# Designing an antibody Fv against a Hamiltonella LuxR-type domain

The target was the HTH luxR-type domain-containing protein from Hamiltonella.

Target sequence, possibly a single domain of the protein: MDPPVDTFTEKELDIIFYAFQKLSPKDIGIKLSLFHRTVENRLQGIYDKIKVNSLDGLIEYCHTTGLDHHVPKKWLREGVGFFW

Starting Fv, with its heavy (H:) and light (L:) chains each numbered sequentially: VH: QVQLTESGPGLVAPSQSLSITCTVSGFSLTRNDVHWVRQPPGKGLEWLVVIEYLDVEWYNSALKSRLSISKDNSKSQVFLKMNSLQTDDTAMYYCARGLTMDYWGQGTTLTVSS VL: DIELTQSPATLSVTPGDSVSLSCRASQSVDDGLHWYQQKSHESPRLLIKYASTLESGIPSRFSGSGSGTDFTLSINSVETEDFGMYFCQQYFNVPVTFGGGTKLEIK

Structure prediction before any mutation:
Amino acid sequence: MDPPVDTFTEKELDIIFYAFQKLSPKDIGIKLSLFHRTVENRLQGIYDKIKVNSLDGLIEYCHTTGLDHHVPKKWLREGVGFFW
Amino acid sequence: QVQLTESGPGLVAPSQSLSITCTVSGFSLTRNDVHWVRQPPGKGLEWLVVIEYLDVEWYNSALKSRLSISKDNSKSQVFLKMNSLQTDDTAMYYCARGLTMDYWGQGTTLTVSS
Amino acid sequence: DIELTQSPATLSVTPGDSVSLSCRASQSVDDGLHWYQQKSHESPRLLIKYASTLESGIPSRFSGSGSGTDFTLSINSVETEDFGMYFCQQYFNVPVTFGGGTKLEIK
């Protein structure tokens, strides 16, 4: 019943966290200090890994697997409140 | 044909400001990022700044207080400004396209000297 | 910032030798690493992108390998035109950083 967090690297989980919240690659990049092209490339790698072709497909995957409830480790380490 | 061309003042006195222009052709600034990179004589490459095609700017933190970048999409020009120049800012200044930096300009030399 | 450490600093070889240049990242950059050649008085030239993809127009004697933190540029049978500086670059995280370079020089 656990979300498939082991399927993804921590860097991928960071991207998924914001992508599920529908932040654009530009805004995800600002949040994570990444070039927006890098965010786009990582999203495509995630899509390929779970065999979807869109953000909507990723969002559905997150809902189906419970990954939409996962909080990246860096937020837990910093003591910041959960966004859920 | 993708091309980038830098133009700048060549020689500048200490404490003054650098203003250099990268003019691009063969691609659009609305779809491509442009980076500035410098190379002091006989030394390695130092990344300075990028303006991404959606207007996000990222700066080398050591130089951020002295740098600014802007662009004019319709003129295909990217502008670099650097304030408070010192002699160790003497370098070749390049603009380059995208994260792969697959195209570079020929560079423009800046000499900071009295 | 992600530091890139290139070794050796200088590599002296005879044309026809095969060589390997190392780039080591301070943390994983996955395949987000590029290799450039810079000849005297010229701009850098992209050789290898995404760790291992040969750029169009670059001779096939150049190849790249590695992922994560350890990367290698290989030149099979060095030609006289290959002498110069070689830099690695990462774009995986902001800011972009370059290695200090490896000078390939004639023995």

All structures and binding outcomes here were computed, and none was measured in an experiment.

## The CDRs around target Phe35

The first variant, H:E52P+H:L54K+H:L99E, was predicted to bind more weakly than the starting design, which served as the reference. In the reference, H:Glu52 lay against target Phe35 and His36 and hydrogen-bonded to the His36 backbone. The backbone of H:Leu54 bonded to target Lys26, and H:Leu99 rested on target Phe35 and Arg37. The variant could not be placed reliably, but proline cannot reproduce glutamate's side-chain hydrogen bonding, and a charge at H:99 may suit the neighboring aromatic ring poorly.

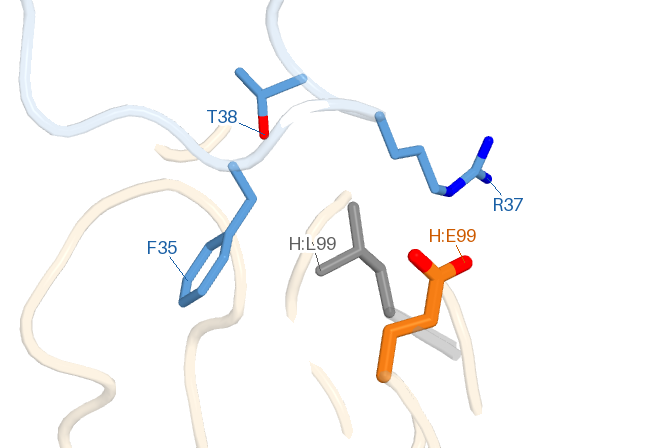
H:L99E near target Phe35, Arg37 and Thr38, with the old side chain in gray, the new one in orange and target residues in blue. Dashes in these pictures mark polar contacts in a single prediction; some don't hold up in repeat predictions, and the text doesn't count them.

H:V50L+H:W58R+L:F92D gave weaker predicted binding. H:Val50 had touched target Phe35, H:Trp58 had covered target Gly29, Ile30, Ser33 and Phe35, and L:Phe92 had leaned on target Lys11 and Arg42. No dependable pose emerged. Exchanging broad aromatic surfaces for charged groups plausibly cost nonpolar packing.

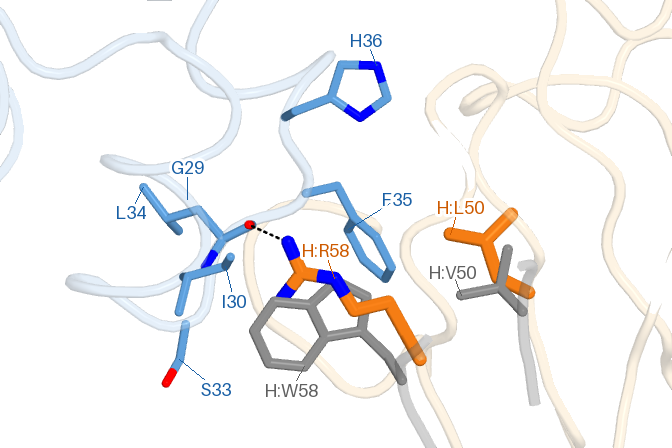
H:W58R and H:V50L beside target Gly29, Ile30, Ser33 and Phe35.

With L:D30E alone, predicted binding was essentially unchanged, and the reference stood. L:Asp30 had made no lasting contact, and the longer glutamate only grazed target Thr9. The extra reach apparently found no useful partner here.

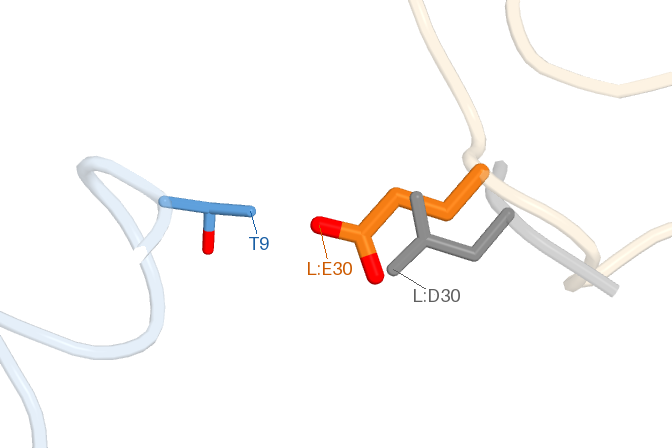
L:D30E next to target Thr9.

H:D33Y+H:L99V+L:Y91L was predicted to bind far more weakly. H:Asp33 had no consistent target contact, and L:Tyr91 only brushed target Phe35 and Thr38. The shorter valine at H:99 may have fallen short of target Phe35 and Arg37, or the new tyrosine may have crowded the site. Without a trustworthy pose, the cause remained open.

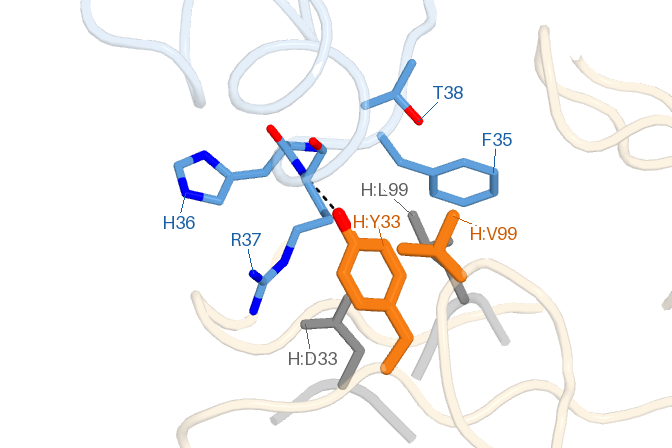
H:L99V and H:D33Y near target Phe35, His36, Arg37 and Thr38.

## CDR-H2 and CDR-L3 along target Ser33 to His36

Predicted binding was also much weaker for H:Y53R+H:L54I+L:V94D, whose placement was uncertain. H:Tyr53 had rested on target His36. L:Val94 had formed a backbone-to-backbone hydrogen bond with target Ser33 while contacting target Ser33, Leu34 and Phe35. Aspartate there would be costly to strip of water, and arginine at H:53 would bring positive charge close to target Arg37.

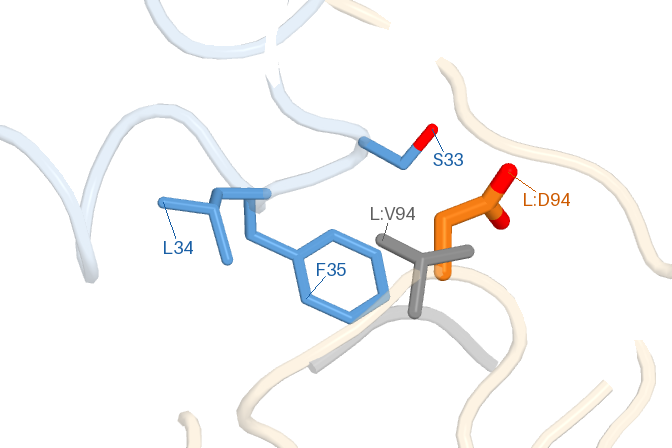
L:V94D beside target Ser33, Leu34 and Phe35.

The variant H:Y53L+L:N93S+L:V94G was predicted to bind more weakly and yielded no clear pose. It removed the ring lying on target His36 and shortened L:Asn93, which had only skimmed target Ser33 to Phe35. Glycine at L:94 could in principle keep the backbone bond, but it offers no side chain to target Phe35 and may loosen the loop.

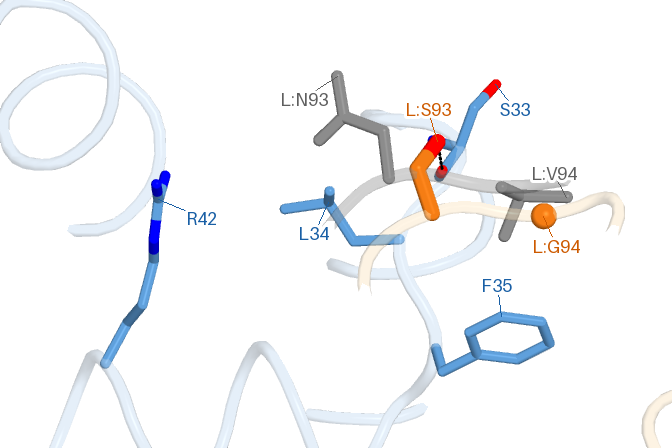
L:V94G and L:N93S near target Ser33, Leu34, Phe35 and Arg42.

For H:W58Y+H:L99W+L:F92L, the prediction was weaker binding. The replacements shrank the ring spanning target Gly29, Ile30, Ser33 and Phe35, enlarged the residue against target Phe35 and Arg37, and removed the ring beside target Lys11 and Arg42. The new contacts could not be established, but the result suggested that shape mattered as well as hydrophobicity.

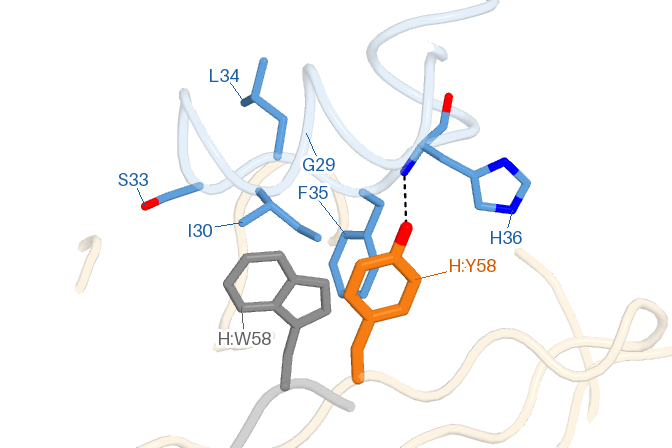
H:W58Y beside target Gly29, Ile30, Ser33 and Phe35.

H:Y53F was predicted to bind more tightly and became the reference. Both rings lay against target His36, so the contacts did not explain the gain. Since only a hydroxyl was removed, one inference was that this polar group cost more to desolvate than it returned.

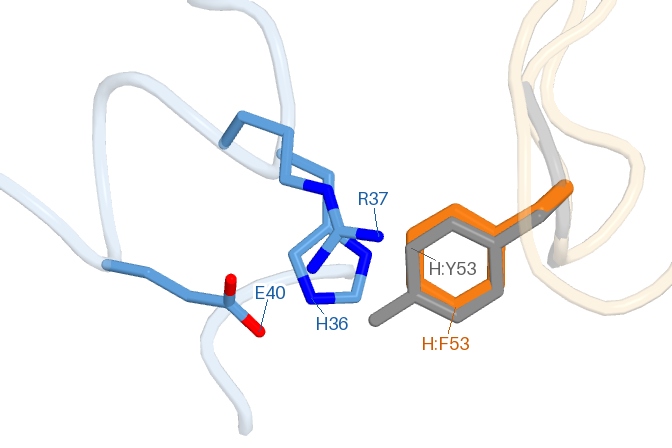
H:Y53F near target His36, Arg37 and Glu40.

H:L54S+L:Y91F+L:V94A, built on that design, was predicted to bind more tightly still, and all three replacements were carried forward. H:Ser54 kept leucine's backbone bond to target Lys26 and its contact with Lys26 and His36, and added a hydrogen bond to His36. L:Phe91, like the tyrosine, scarcely reached target Phe35 and Thr38. L:Ala94 retained the bond to target Ser33 and the contact with Phe35, but gave up packing against Ser33 and Leu34.

Nearby, L:Asn93 gained hydrogen bonds to the backbone of target Leu32 and Ser33, while H:Leu99 lost target Arg37 and L:Phe92 lost a backbone bond to target Arg42. Smaller side chains may have let the loops settle closer, although no single replacement could be credited.

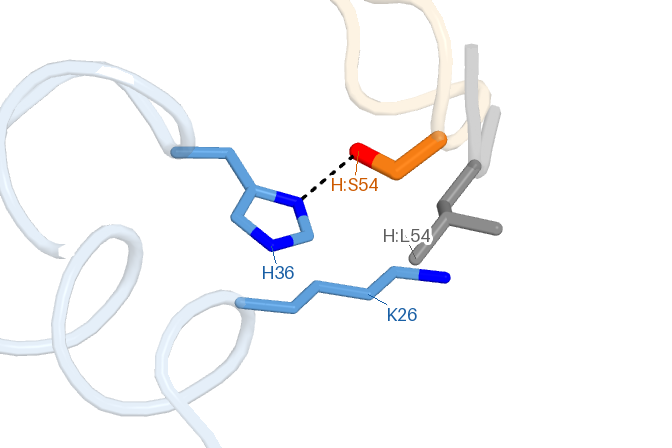
H:L54S beside target Lys26 and His36.

## The light-chain edge and its heavy-chain neighbors

Tighter binding was predicted for L:D30E+L:F91I+L:N93L, which became the reference. L:Glu30 formed a salt bridge with target Arg42 that the aspartate had lacked, and the unchanged L:Asp31 joined it. L:Ile91 pressed against target Phe35, which phenylalanine had only brushed. L:Leu93 traded asparagine's hydrogen bonds for packing on target Ser33 and Leu34. Meanwhile, H:Leu99 regained target Arg37 and H:Trp58 lost target Gly29.

Because L:D30E had made little difference alone, its salt bridge probably depended on the surrounding replacements.

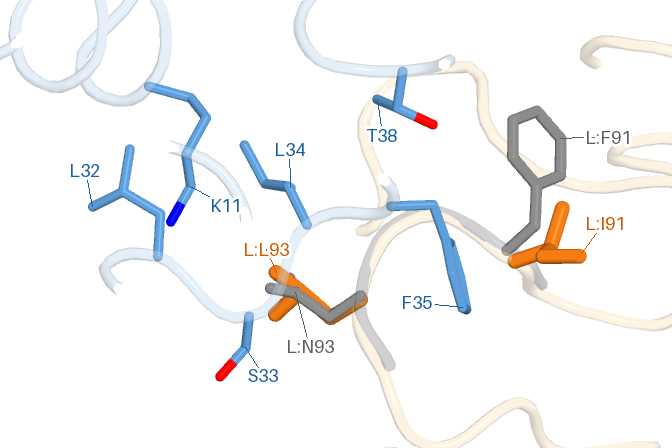
L:N93L and L:F91I near target Leu32, Ser33, Leu34 and Phe35.

H:N32F+H:E52G+L:F92S was predicted to bind far more weakly and had no reliable pose. H:Asn32 had made only glancing contact with target Arg37. Glycine removed the side chain that met target Phe35 and bonded to the His36 backbone, while serine removed the ring lying on target Lys11. Either loss could have contributed, as could the added bulk at H:32.

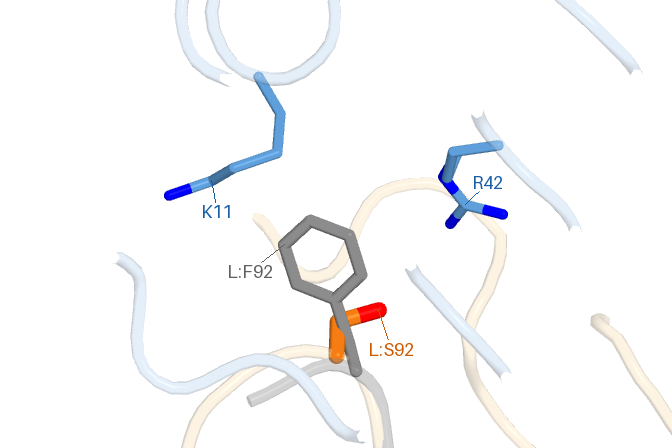
L:F92S near target Lys11 and Arg42, with the variant superimposed on the earlier design's pose.

With H:S54L+H:V56I+L:L93S, predicted binding weakened sharply. The restored H:Leu54 lost serine's hydrogen bonds and hardly reached target Lys26 and His36. H:Ile56 kept valine's contact with target Lys26 but not with Ile30, and L:Ser93 merely skimmed the surface that leucine had covered. H:Trp58 shifted from target Ile30 to Gly29, and L:Ile91 came away from target Phe35. The fit appeared to loosen across both chains.

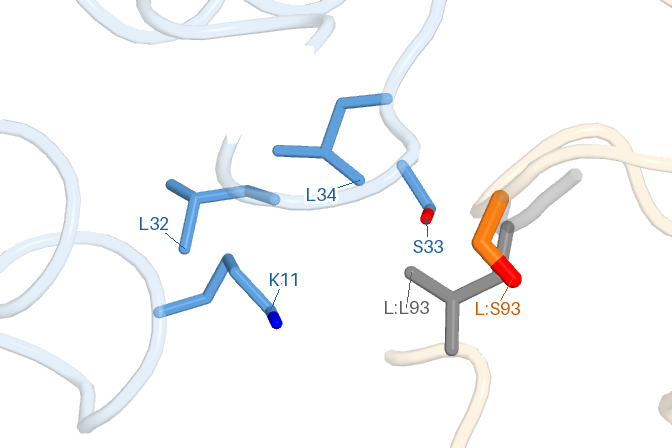
L:L93S near target Leu32, Ser33 and Leu34.

H:V50S+L:E30Y+L:I91Y was likewise predicted to bind much more weakly. L:Tyr30 lay against target Thr9 and Lys11 and bonded to the Lys11 backbone, but gave up the salt bridge to target Arg42. H:Ser50 met target Phe35 more fully than valine had, and L:Tyr91 kept isoleucine's contact with that ring, yet H:Leu99 lost it. The new contacts apparently did not repay the lost charge pairing and nonpolar packing.

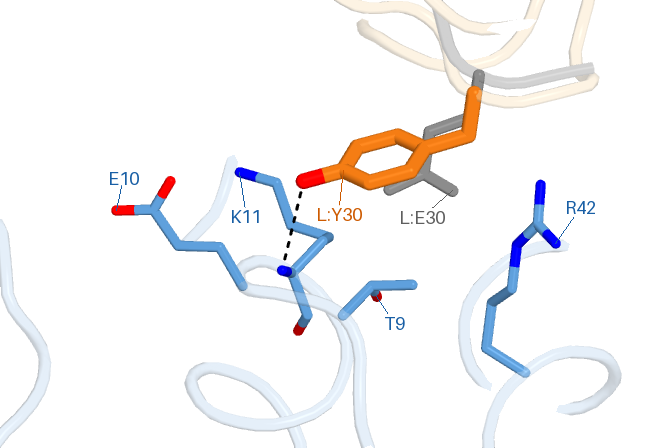
L:E30Y near target Thr9, Lys11 and Arg42.

## CDR-H2 against target Lys26 and His36

H:F53Y+H:S54G+H:V56Y was predicted to bind more weakly. H:Tyr53 kept the ring's contact with target His36 and Arg37 and added hydrogen bonds to His36 and Glu40. H:Tyr56 covered target Lys26 and Ile30 as valine had, and H:Trp58 regained target Gly29. H:Gly54 retained only the backbone bond to target Lys26. Losing serine's packing and its bond to His36 may have outweighed the additions, and tyrosine at H:53 had already fared worse than phenylalanine.

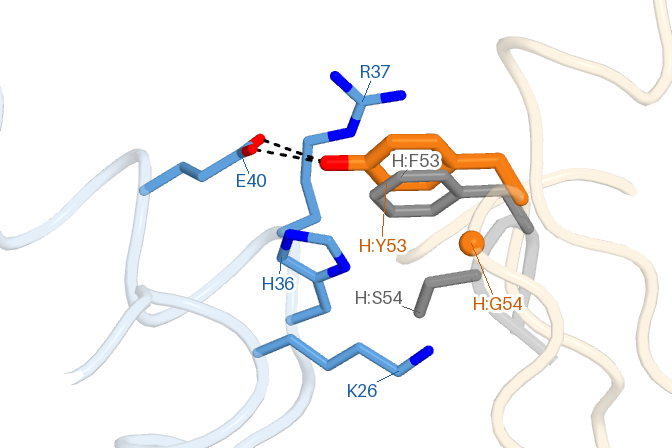
H:F53Y and H:S54G beside target Lys26, His36, Arg37 and Glu40.

Far weaker binding was predicted for H:E52Y+H:S54G+H:L99S, which could not be positioned with any certainty. It replaced the glutamate and serine that had hydrogen-bonded to target His36, along with the leucine against target Phe35 and Arg37. Both polar anchoring and nonpolar cover probably suffered.

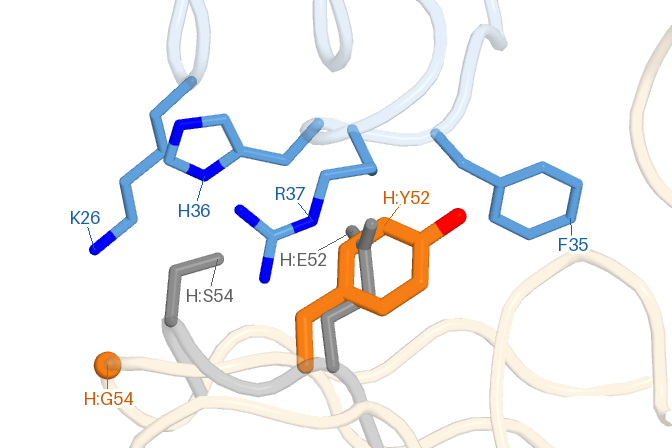
H:E52Y and H:S54G near target Lys26, Phe35, His36 and Arg37, with the variant overlaid on the earlier design's pose.

H:S54G+H:V56I+L:A94V was predicted to bind far more weakly. H:Gly54 again kept only the backbone bond to target Lys26, while H:Ile56 preserved valine's contacts. L:Val94 kept alanine's interactions and added packing on target Ser33, which H:Trp58 lost. These modest shifts did not fully explain so large a drop, though the missing serine side chain may have contributed.

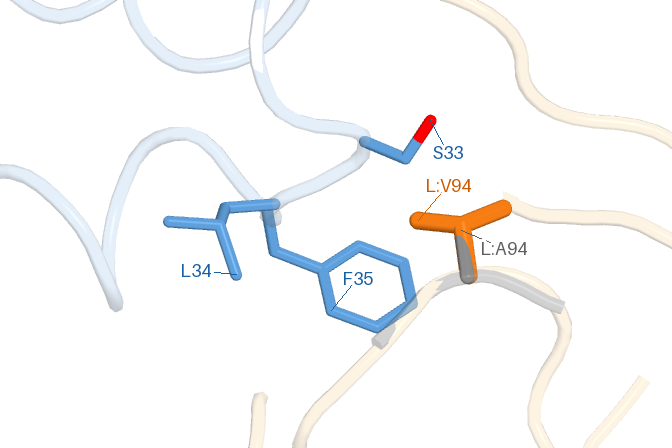
L:A94V beside target Ser33, Leu34 and Phe35.

## What the target asks of a binder

The best design carried H:Y53F+H:L54S+L:D30E+L:Y91I+L:N93L+L:V94A. It was predicted to bind far more tightly than the starting Fv, although its modelled interface was only moderately certain.

Its sequence: VH: QVQLTESGPGLVAPSQSLSITCTVSGFSLTRNDVHWVRQPPGKGLEWLVVIEFSDVEWYNSALKSRLSISKDNSKSQVFLKMNSLQTDDTAMYYCARGLTMDYWGQGTTLTVSS VL: DIELTQSPATLSVTPGDSVSLSCRASQSVEDGLHWYQQKSHESPRLLIKYASTLESGIPSRFSGSGSGTDFTLSINSVETEDFGMYFCQQIFLAPVTFGGGTKLEIK

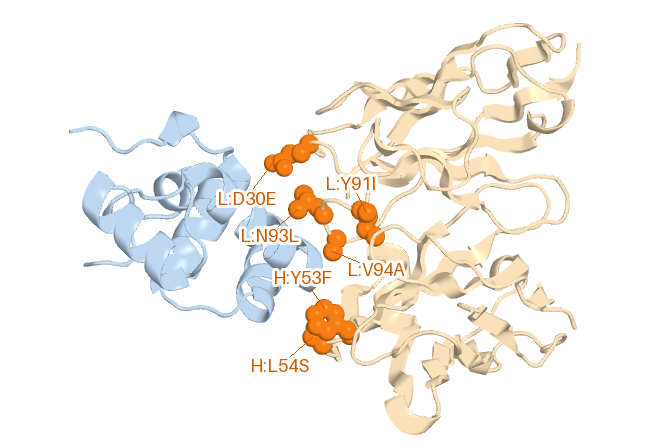
The final complex, with the target in pale blue, the binder in pale orange and side chains differing from the start as orange spheres.

The predictions favored a closely fitted, largely nonpolar surround for target Phe35, supplied by H:Trp58, H:Leu99, L:Ile91, L:Ala94 and L:Val96. Beside it, they favored leucine at L:93 against target Ser33 and Leu34, with the small L:Ala94 holding the backbone bond to Ser33.

Around target His36, the preferred set was H:Glu52 for the backbone hydrogen bond, an aromatic ring without a hydroxyl at H:53, and a small hydrogen-bonding serine at H:54, with H:Val56 against target Lys26 and Ile30. At the light-chain edge, it was acidic L:Glu30 and L:Asp31 facing target Arg42, and aromatic L:Phe92 on target Lys11.

Variants predicted to bind more weakly included those with new charges around target Phe35, glycine at H:54 or L:94, extra bulk at H:56, or any replacement of H:Glu52, H:Trp58, H:Leu99 or L:Phe92. Only H:Y53F and L:D30E were tried alone, so most of these preferences were inferred from combinations. Overall, the predictions favored preserving the fit around target Phe35 and His36 and avoiding new contacts that came at its expense.